The surface this binder covers, on the bird (Aves) form of Golgi-associated plant pathogenesis-related protein 1, is a mixed one. At its centre lies an exposed strand with Trp65 and Ala66, continued by the loop residues Ser67 and Tyr68. To one side a helix presents Asp74, Asp77 and Arg78, with Ser81, Glu82 and Lys84 further along. Around the rest of the edge sit Arg46, Leu48, His99, Asp120 and Phe124. A binder therefore meets aromatic surface, acids and a prominent arginine within a small area. The structures here are predicted, and every verdict on binding is a score computed from them, not a laboratory measurement; whether any of these designs really binds is unknown.

Target sequence: ASKQFAEEVLKAHNDYRKKHGVPPLKLCKKLNRGAQQYAEELATTRVLKHSSESANGKCGENLAWASYDQPGKDVADRWYSEIKNYSFQNPGFSSGTGHFTAMVWKNTKKMGVGKASASDGSTFVVARYDPAGNVVNPGYYEENVLPPRK

The binder is a nanobody, numbered sequentially along the chain rather than by an antibody scheme.

Starting binder sequence: QVQLVESGGGLVQAGGSLRLSCAASGRTDSIYAIGWFRQAPGKERESVAAISFINDRTHYADSVKGRFTISRDNSKNTVYLQMNSLKPEDTAVYYCAAELIGGYGPGGYAAYWGQGTQVTVSS

This is the structural model for those sequences.
Amino acid sequence: ASKQFAEEVLKAHNDYRKKHGVPPLKLCKKLNRGAQQYAEELATTRVLKHSSESANGKCGENLAWASYDQPGKDVADRWYSEIKNYSFQNPGFSSGTGHFTAMVWKNTKKMGVGKASASDGSTFVVARYDPAGNVVNPGYYEENVLPPRK
Amino acid sequence: QVQLVESGGGLVQAGGSLRLSCAASGRTDSIYAIGWFRQAPGKERESVAAISFINDRTHYADSVKGRFTISRDNSKNTVYLQMNSLKPEDTAVYYCAAELIGGYGPGGYAAYWGQGTQVTVSS
């Protein structure tokens, strides 16, 4: 992804993280390269699934597909919108919340961003996070997914 | 699951207009955007226009800007593609696709797809 696109995605993440009282993320070159490579793979296969690196816990990962070139803020807003499904009174994993919780995971420190276009004009965006969030062990969601501040 | 039904295709002379509809049903609360693609015989499909359900932002391919307008109804489960100043090169099967917030459709595809509606523009 372009430097400008990655910075747009980072800024939007950090604006949301500030609302939740958690420290900002920083871009990481290694995570950017990995995210870009995976975005290119997704654009070739057009099958939207998490990478083996994510499945093995080596990093956290958010994915997005759209039929058009996606602005970085729109991608972040789309992932964050899953907050509407999240219960702060019953913290934990639930379907349709994982993009939001990954974005605001307190202990995540670094992110990387990749974007690739498919030949039909659609785009795939990959964000990666280190340390990985969405750890389902007891206590982790309470500690890492804080409610928005005033 | 999401089901999509396209309608409004047909035969029209160059310079004419058509209005396509895409009616969504099922788990429509999972939809991030609805987009239109088209595929002419012997060509790859291409994106045409899309509208975001999050912020109502619209997007258009360069080849249709100024001629096509995408919109949605008050229920927000039906999306329209108004196609004006039609040209023979607009002839294609038009498909709508529901782009999900989570990004997963059946079989790992990124979207749910309609069956398509034929648009034919005679010269």
């Amino acid at each position: 992804a372009s430097k400008q696109f990655a910075e747009e995605v980072l800024k939007a993440h950090n604006d949301y993280r500030k609302k939740h009282g958690v420290p900002p993320l920083k871009l990481c070159k290694k995570l950017n390269r990995g995210a870009q490579q995976y975005a290119e793979e997704l654009a070739t296969t057009r099958v939207l699934k998490h990478s083996s690196e994510s499945a093995n816990g080596k990093c956290g990962e958010n994915l997005a597909w759209a039929s058009y070139d996606q602005p970085g803020k729109d991608v972040a807003d789309r992932w964050y919108s899953e907050i509407k499904n999240y219960s702060f009174q019953n913290p934990g994993f639930s379907s349709g919340t994982g993009h939001f919780t990954a974005m605001v995971w307190k202990n995540t420190k670094k992110m990387g961003v990749g974007k690739a276009s498919a030949s039909d004009g659609s785009t795939f965006v990959v964000a990666r996070y280190d340390p990985a969030g969405n750890v389902v062990n007891p206590g982790y969601y309470e500690e890492n997914v804080l409610p928005p501040r005033k | 699951q999401v089901q999509l039904v396209e309608s409004g295709g047909g035969l029209v002379q160059a310079g004419g207009s058509l209005r396509l509809s895409c009616a969504a049903s099922g788990r429509t609360d999972s939809i991030y955007a609805i987009g239109w693609f088209r595929q002419a015989p012997g060509k790859e499909r291409e994106s045409v226009a899309a509208i975001s359900f999050i912020n109502d932002r619209t997007h258009y391919a360069d080849s249709v800007k100024g001629r096509f307008t995408i919109s949605r109804d008050n229920s927000k489960n039906t999306v329209y593609l108004q196609m004006n100043s039609l040209k023979p090169e607009d002839t294609a099967v038009y498909y709508c696709a529901a782009e999900l917030i989570g990004g997963y459709g059946p079989g790992g595809y990124a979207a749910y797809w309609g069956q398509g509606t034929q648009v034919t523009v005679s010269s």

In the starting model, the binder's CDR1 residue Tyr32 hydrogen-bonds to the target's Tyr68 and lies against its Arg78. In CDR2, Ala50 and His59 rest on Tyr68, while Arg57 forms a salt bridge with Asp74. In the long CDR3, Glu99 covers Trp65, Ala66 and Ser67 and hydrogen-bonds to Ser67, and Ala110 and Ala111 also touch Trp65. Framework residues Phe37, Glu44, Arg45 and Ser47 complete the contact around Ser67, Ser119 and Asp120.

The first variant puts phenylalanine in place of Tyr32 in CDR1 and tyrosine in place of Ala111 near the end of CDR3. It is far less likely to bind, by the model, and the starting design stands. Tyr32 had its hydrogen bond to the target's Tyr68 and its contact with Arg78; Ala111 had a small contact with Trp65. The model no longer settles on a placement for the variant, so no new contacts can be read. One change removes a hydroxyl and the other adds a bulky ring, and the pair cannot show which matters.

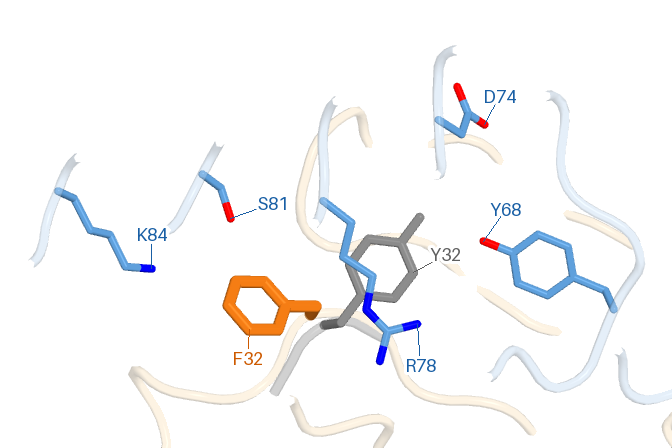
Phenylalanine in place of the binder's Tyr32, with the old side chain in gray, the new one in orange and the target's Tyr68, Asp74, Arg78, Ser81 and Lys84 in blue. Dashes in these pictures mark polar contacts in a single prediction; only those that persist from model to model count as bonds in the text.

Next, isoleucine takes the place of His59 in CDR2 and of Gly108 in CDR3. The two changes together are expected to hurt badly, and neither is kept. His59 lies against the target's Tyr68, and Gly108 pairs backbone to backbone with Leu48. Again there is no dependable placement to compare. Isoleucine is bulkier than glycine and lacks histidine's aromatic ring, so either change could plausibly be at fault.

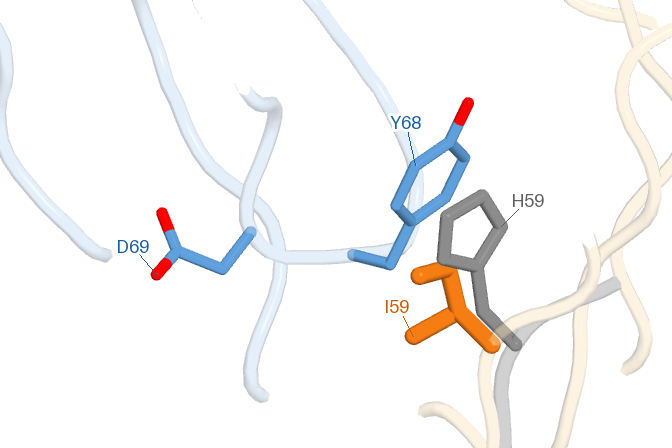
Isoleucine in place of the binder's His59, shown with the target's Tyr68 and Asp69.

Another variant has a single change, glutamine in place of Gly103 in CDR3. The modelled interface deteriorates, plainly though not drastically, and the glycine stays. Gly103 makes only slight contact with the target's Leu48. Glutamine reaches much more: it touches Leu48 and Trp65, and hydrogen-bonds to Arg78 and to the backbone of Trp65. The binder's Tyr104 also gains a hydrogen bond to His99. On contacts alone this should look like progress, so they do not explain the result. A longer list of contacts is not in itself a better interface.

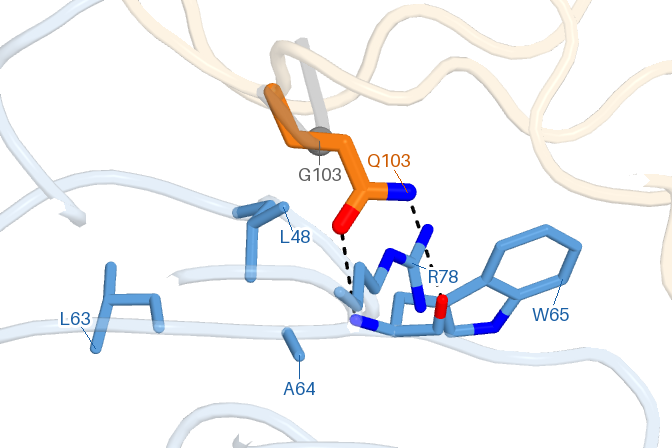
Glutamine in place of the binder's Gly103, shown with the target's Leu48, Leu63, Ala64, Trp65 and Arg78.

Isoleucine in place of Asn55 in CDR2 is then combined with serine in place of Gly103. This variant is far less likely to bind, by the model, and the starting design remains the best design so far. Both original residues touch the target only lightly, Asn55 at Asp74 and Gly103 at Leu48. The model finds no reliable placement for the pair. Isoleucine offers nothing polar to an acid such as Asp74, which may contribute, but the serine cannot be cleared.

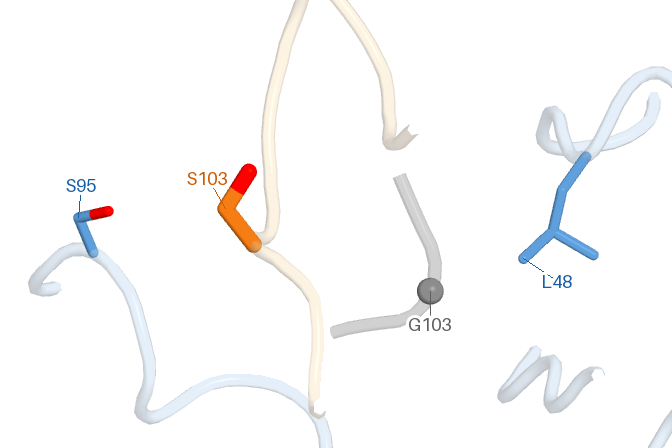
Serine in place of the binder's Gly103, with the variant laid onto the earlier design's pose and the target's Leu48 and Ser95 drawn.

Valine now goes in at two places, in place of Ser52 in CDR2 and of Ala97 at the start of CDR3. The modelled interface improves by a wide margin, and both changes are carried forward. Neither original residue has a steady contact with the target. Val52 now rests on the target's Tyr68 and Val97 on Trp65, while Tyr32 loses its hydrogen bond to Tyr68. The likely reason is that valine's greasy side chain suits aromatic surface better than a small polar or minimal one. How the two valines share the gain is unknown.

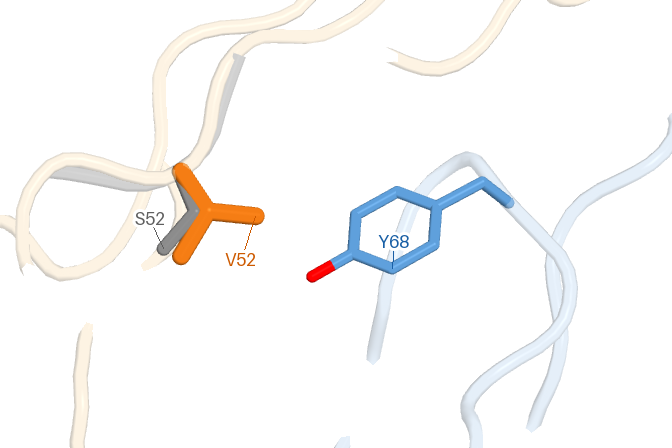
Valine in place of the binder's Ser52, shown with the target's Tyr68.

On this new background, phenylalanine in place of Tyr32 returns, this time with serine in place of Gly107 in CDR3. The model sees essentially no difference, and the best design so far is unchanged. Tyr32 now only lies against the target's Arg78; Phe32 keeps that contact and adds one with Asp74. Position 107 touches nothing steadily, before or after. With no hydroxyl contact left to lose, the aromatic ring may be what counts here.

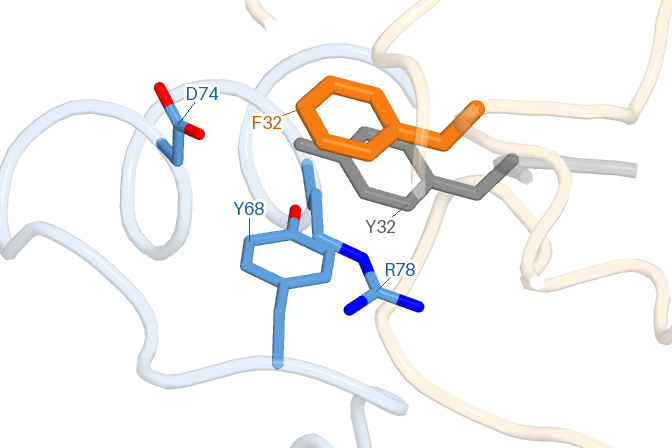
Phenylalanine in place of the binder's Tyr32, shown with the target's Tyr68, Asp74 and Arg78.

Two CDR3 changes follow: arginine in place of Gly102 and valine in place of Tyr109. Together they are expected to hurt. Gly102 lies lightly near the target's Glu82 and His99, whereas Arg102 rests on Gly96. Tyr109 covers Arg46 and Val47, and Val109 has no steady contact at all. Valine is much smaller than tyrosine, so lost surface is a reasonable suspicion, but the bulky arginine is an equally open one. Neither change is kept.

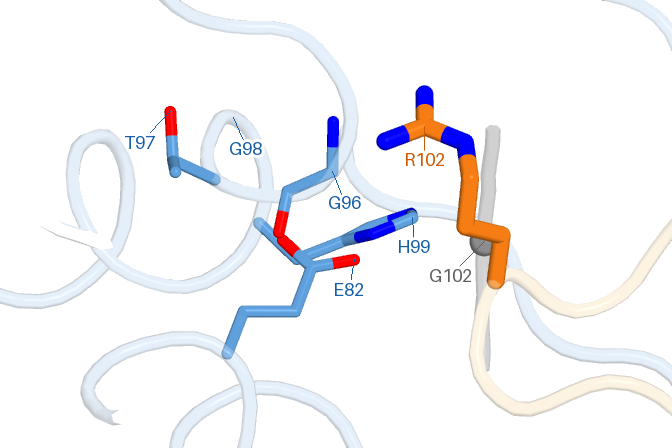
Arginine in place of the binder's Gly102, shown with the target's Glu82, Gly96, Thr97, Gly98 and His99.

Isoleucine in place of Val52 in CDR2 is paired with aspartate in place of Glu99 in CDR3. The modelled interface deteriorates severely, and both original residues stay. Ile52 still rests on the target's Tyr68, as Val52 does. Asp99 keeps the hydrogen bonds to Ser67 but loses contact with Trp65 and with the side of Ser67. Aspartate is shorter than glutamate, which fits that loss, though the pair leaves the blame undivided.

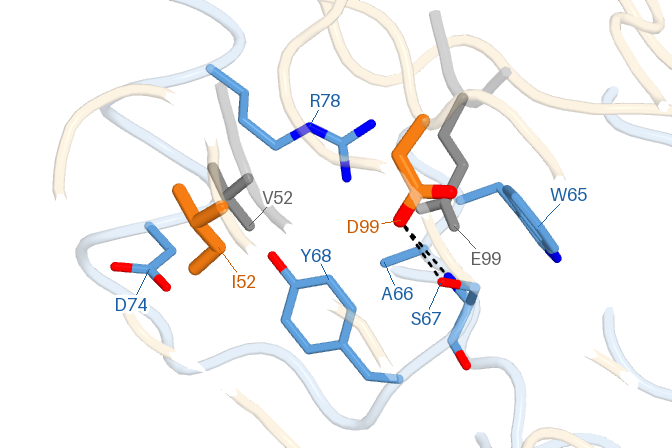
Aspartate in place of the binder's Glu99 and isoleucine in place of its Val52, shown with the target's Trp65, Ala66, Ser67, Tyr68, Asp74 and Arg78.

Aspartate in place of Glu99 is also modelled alone. By itself it makes the design far less likely to bind, by the model, so it is enough to account for a large loss without help from position 52. Asp99 holds on to the target's Trp65 and Ala66 and to both hydrogen bonds with Ser67, giving up only its packing against Ser67. Nearby, the binder's Ser47 loses its hydrogen bond to the backbone of Asp120. Keeping the polar contacts evidently does not rescue the score; a shorter acid still puts a charge beside Trp65. Glu99 stays.

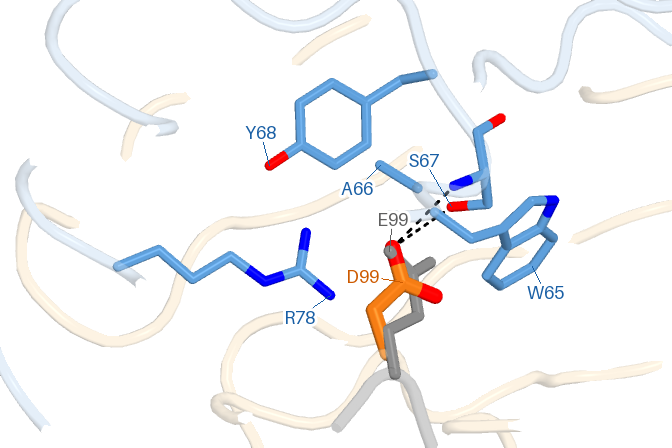
Aspartate in place of the binder's Glu99, shown with the target's Trp65, Ala66, Ser67, Tyr68 and Arg78.

At position 102 in CDR3, isoleucine is tried in place of glycine, with nothing else altered. The change is expected to hurt, to a moderate degree, and is dropped. Ile102 gains a firmer contact with the target's His99, while the binder's Ser47 swaps its contact with Ser67 for one with Gly121 and loses its hydrogen bond to Asp120's backbone. Bulk in place of glycine may disturb the loop, but the contacts do not settle it.

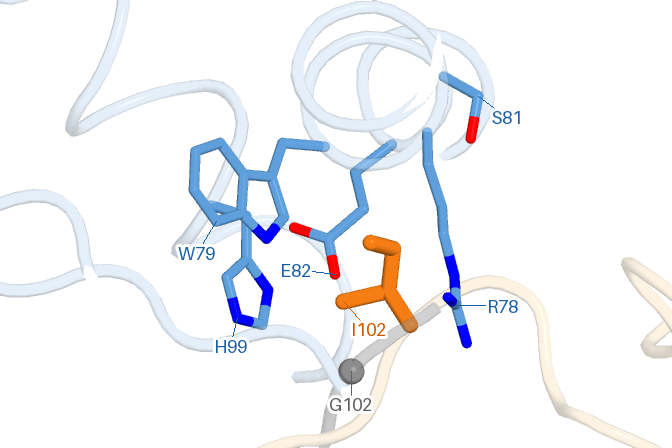
Isoleucine in place of the binder's Gly102, shown with the target's Arg78, Trp79, Ser81, Glu82 and His99.

In CDR2, tyrosine in place of His59 makes up the next variant. It scores about level with the best design so far, which is retained. Either side chain rests on the target's Tyr68, so one aromatic ring replaces another. Ser47 loses its hydrogen bond to the backbone of Asp120, with no evident cost.

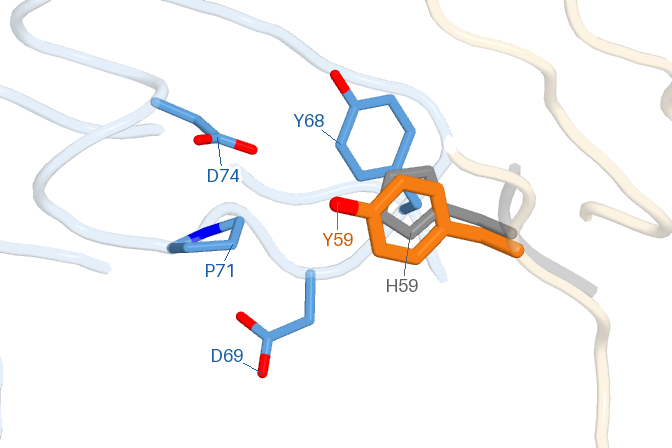
Tyrosine in place of the binder's His59, shown with the target's Tyr68, Asp69, Pro71 and Asp74.

Position 99 in CDR3 is changed again, with isoleucine in place of Glu99. The modelled interface improves, and the change is carried forward. Glu99 had hydrogen bonds to the target's Ser67 as well as contact with Trp65, Ala66 and Ser67. Ile99 gives up the hydrogen bonds and keeps all three contacts. An uncharged, greasy side chain probably suits Trp65 and Ala66 better than an acid does. Ser47 again loses contacts with Ser67 and Asp120, this time alongside a gain, so those contacts do not track the outcome.

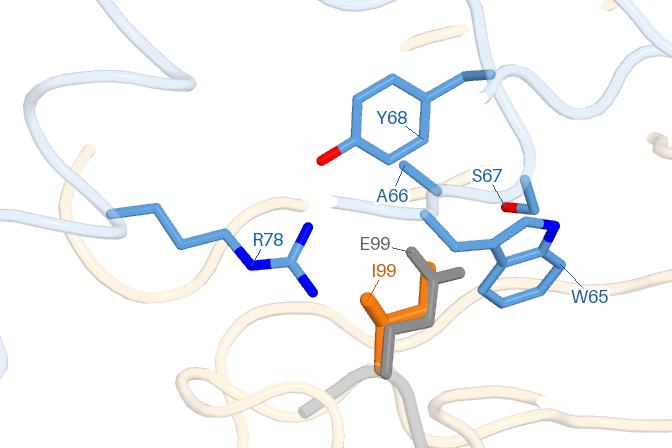
Isoleucine in place of the binder's Glu99, shown with the target's Trp65, Ala66, Ser67, Tyr68 and Arg78.

Aspartate in place of Tyr32 in CDR1 comes next, on its own. It is expected to hurt badly, and the tyrosine stays. Tyr32 now hydrogen-bonds to the backbone of the target's Asp74 and lies against Arg78. Asp32 forms a salt bridge with Arg78 but loses the bond to Asp74. The new charge pairing looks attractive, yet it apparently does not repay the loss of a large aromatic side chain.

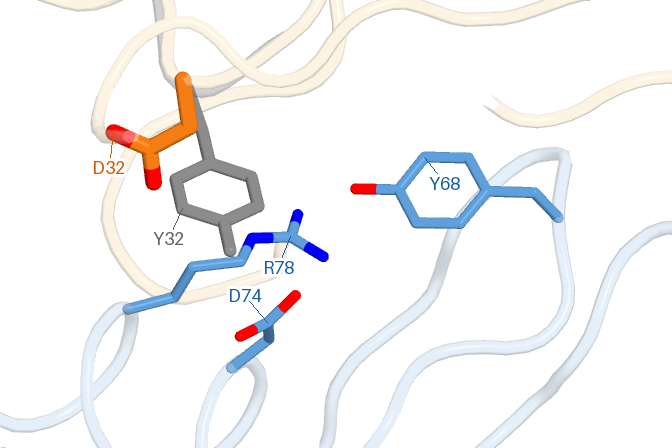
Aspartate in place of the binder's Tyr32, shown with the target's Tyr68, Asp74 and Arg78.

Threonine in place of Ile34 in CDR1 is combined with aspartate in place of Gly108 in CDR3. The variant is more likely to bind, by the model, and both changes are carried forward. Neither new side chain has a steady contact with the target, and Gly108's backbone pairing with Leu48 is gone. Elsewhere, the binder's Asn55 gains a hydrogen bond to Asp74 and Tyr109 one to Asp120, while Arg45 loses its salt bridge with Asp120. Any benefit seems to be indirect, and the contacts do not say which change brings it.

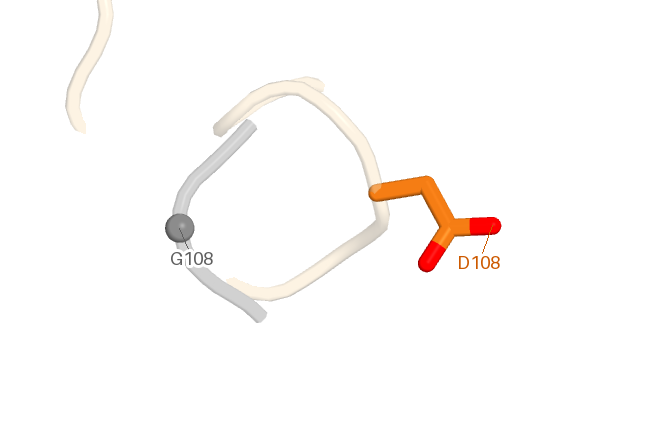
Aspartate in place of the binder's Gly108, with the old binder laid onto the new pose and no target residue close enough to be drawn.

Phenylalanine in place of Asn55 in CDR2 gives a further variant. The modelled interface deteriorates sharply, and Asn55 is retained. Its hydrogen bond to the target's Asp74 disappears; Phe55 lies against Asp74 and Asp77 instead. A greasy ring is a poor partner for two acids, which is the likeliest reading. Arg45 regains its salt bridge with Asp120, but that does not offset the predicted loss.

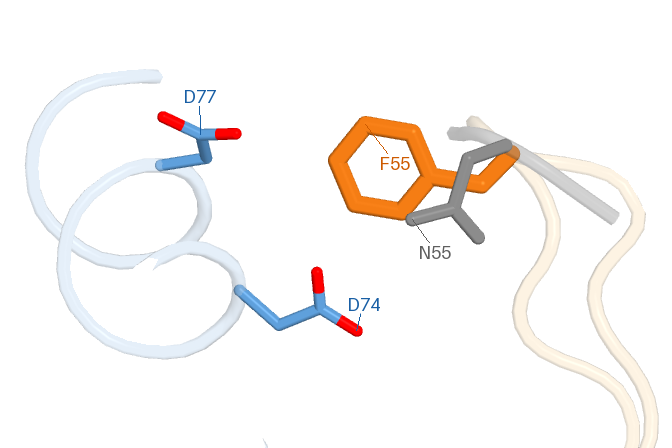
Phenylalanine in place of the binder's Asn55, shown with the target's Asp74 and Asp77.

Valine in place of His59 in CDR2 is joined by threonine in place of Tyr109 in CDR3. This pair is far less likely to bind, by the model, and is not kept. Val59 still touches the target's Tyr68. Tyr109, by contrast, had covered Arg46, Trp65 and Phe124 and hydrogen-bonded to Asp120, and Thr109 has no steady contact. The loss of that large side chain is the more visible damage, though the valine may add to it.

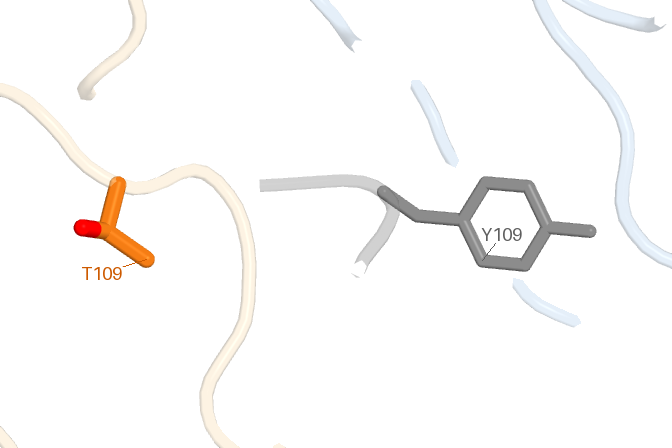
Threonine in place of the binder's Tyr109, with the old binder laid onto the new pose and no target residue close enough to be drawn.

Finally, histidine in place of Tyr32 is combined with glutamine in place of Tyr109. The variant is expected to hurt, though less severely than the previous pair. His32 keeps its contact with the target's Arg78 and hydrogen-bonds to Tyr68 instead of to Asp74's backbone. Gln109 loses every steady contact Tyr109 had. Glutamine is polar but has no aromatic ring, which may be why it cannot stand in, although the histidine was never tested separately.

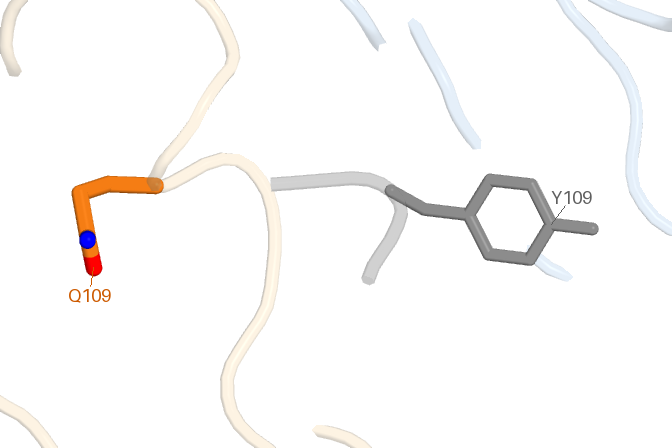
Glutamine in place of the binder's Tyr109, with the old binder laid onto the new pose and no target residue close enough to be drawn.

The overall best is therefore the design carrying threonine at 34, valine at 52 and 97, isoleucine at 99 and aspartate at 108. Its predicted advantage over the starting binder is large, and the model is confident of its placement.

Final binder sequence: QVQLVESGGGLVQAGGSLRLSCAASGRTDSIYATGWFRQAPGKERESVAAIVFINDRTHYADSVKGRFTISRDNSKNTVYLQMNSLKPEDTAVYYCVAILIGGYGPGDYAAYWGQGTQVTVSS

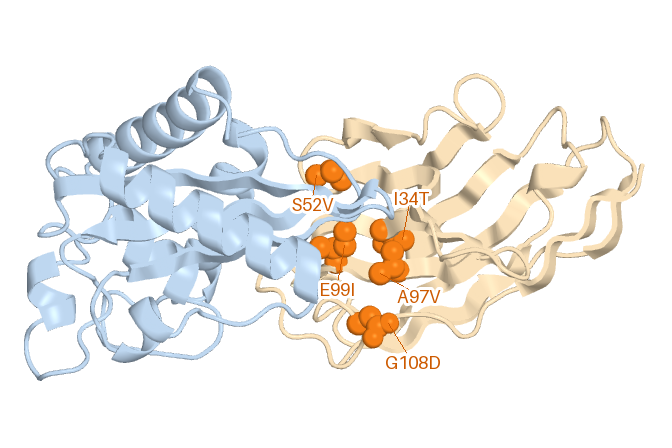
The whole final complex, with the target in pale blue, the binder in pale orange and the side chains that differ from the start as orange spheres.

What the predictions favor on this target is greasy side chains over the aromatic centre, with polar ones kept for the acidic edge. Position 99 gives the clearest lesson: isoleucine against Trp65 and Ala66 is preferred to glutamate, and aspartate is worse still. Valines at 52 and 97, facing Tyr68 and Trp65, belong to the same picture, although they were only tested together.

Around the edge, position 55 wants a side chain that can hydrogen-bond to Asp74, as asparagine does, and not a phenylalanine. Position 32 favors a large aromatic beside Arg78: tyrosine is the safe choice, phenylalanine looks tolerable in one pairing, and aspartate is to be avoided despite its salt bridge. Position 59 accepts histidine or tyrosine against Tyr68; valine and isoleucine appear only in pairs that fared badly. Tyrosine at 109 reaches Arg46, Trp65, Phe124 and Asp120, and valine, threonine and glutamine all lose that contact, though each came with a second change.

Glycine is the favored residue at 102 and 103, where larger side chains score worse even when they add contacts. Position 108 is less strict, since aspartate is accepted there alongside threonine at 34. Above all, the predictions warn against judging a change by its new hydrogen bonds or salt bridges alone: several variants gain them and still score worse.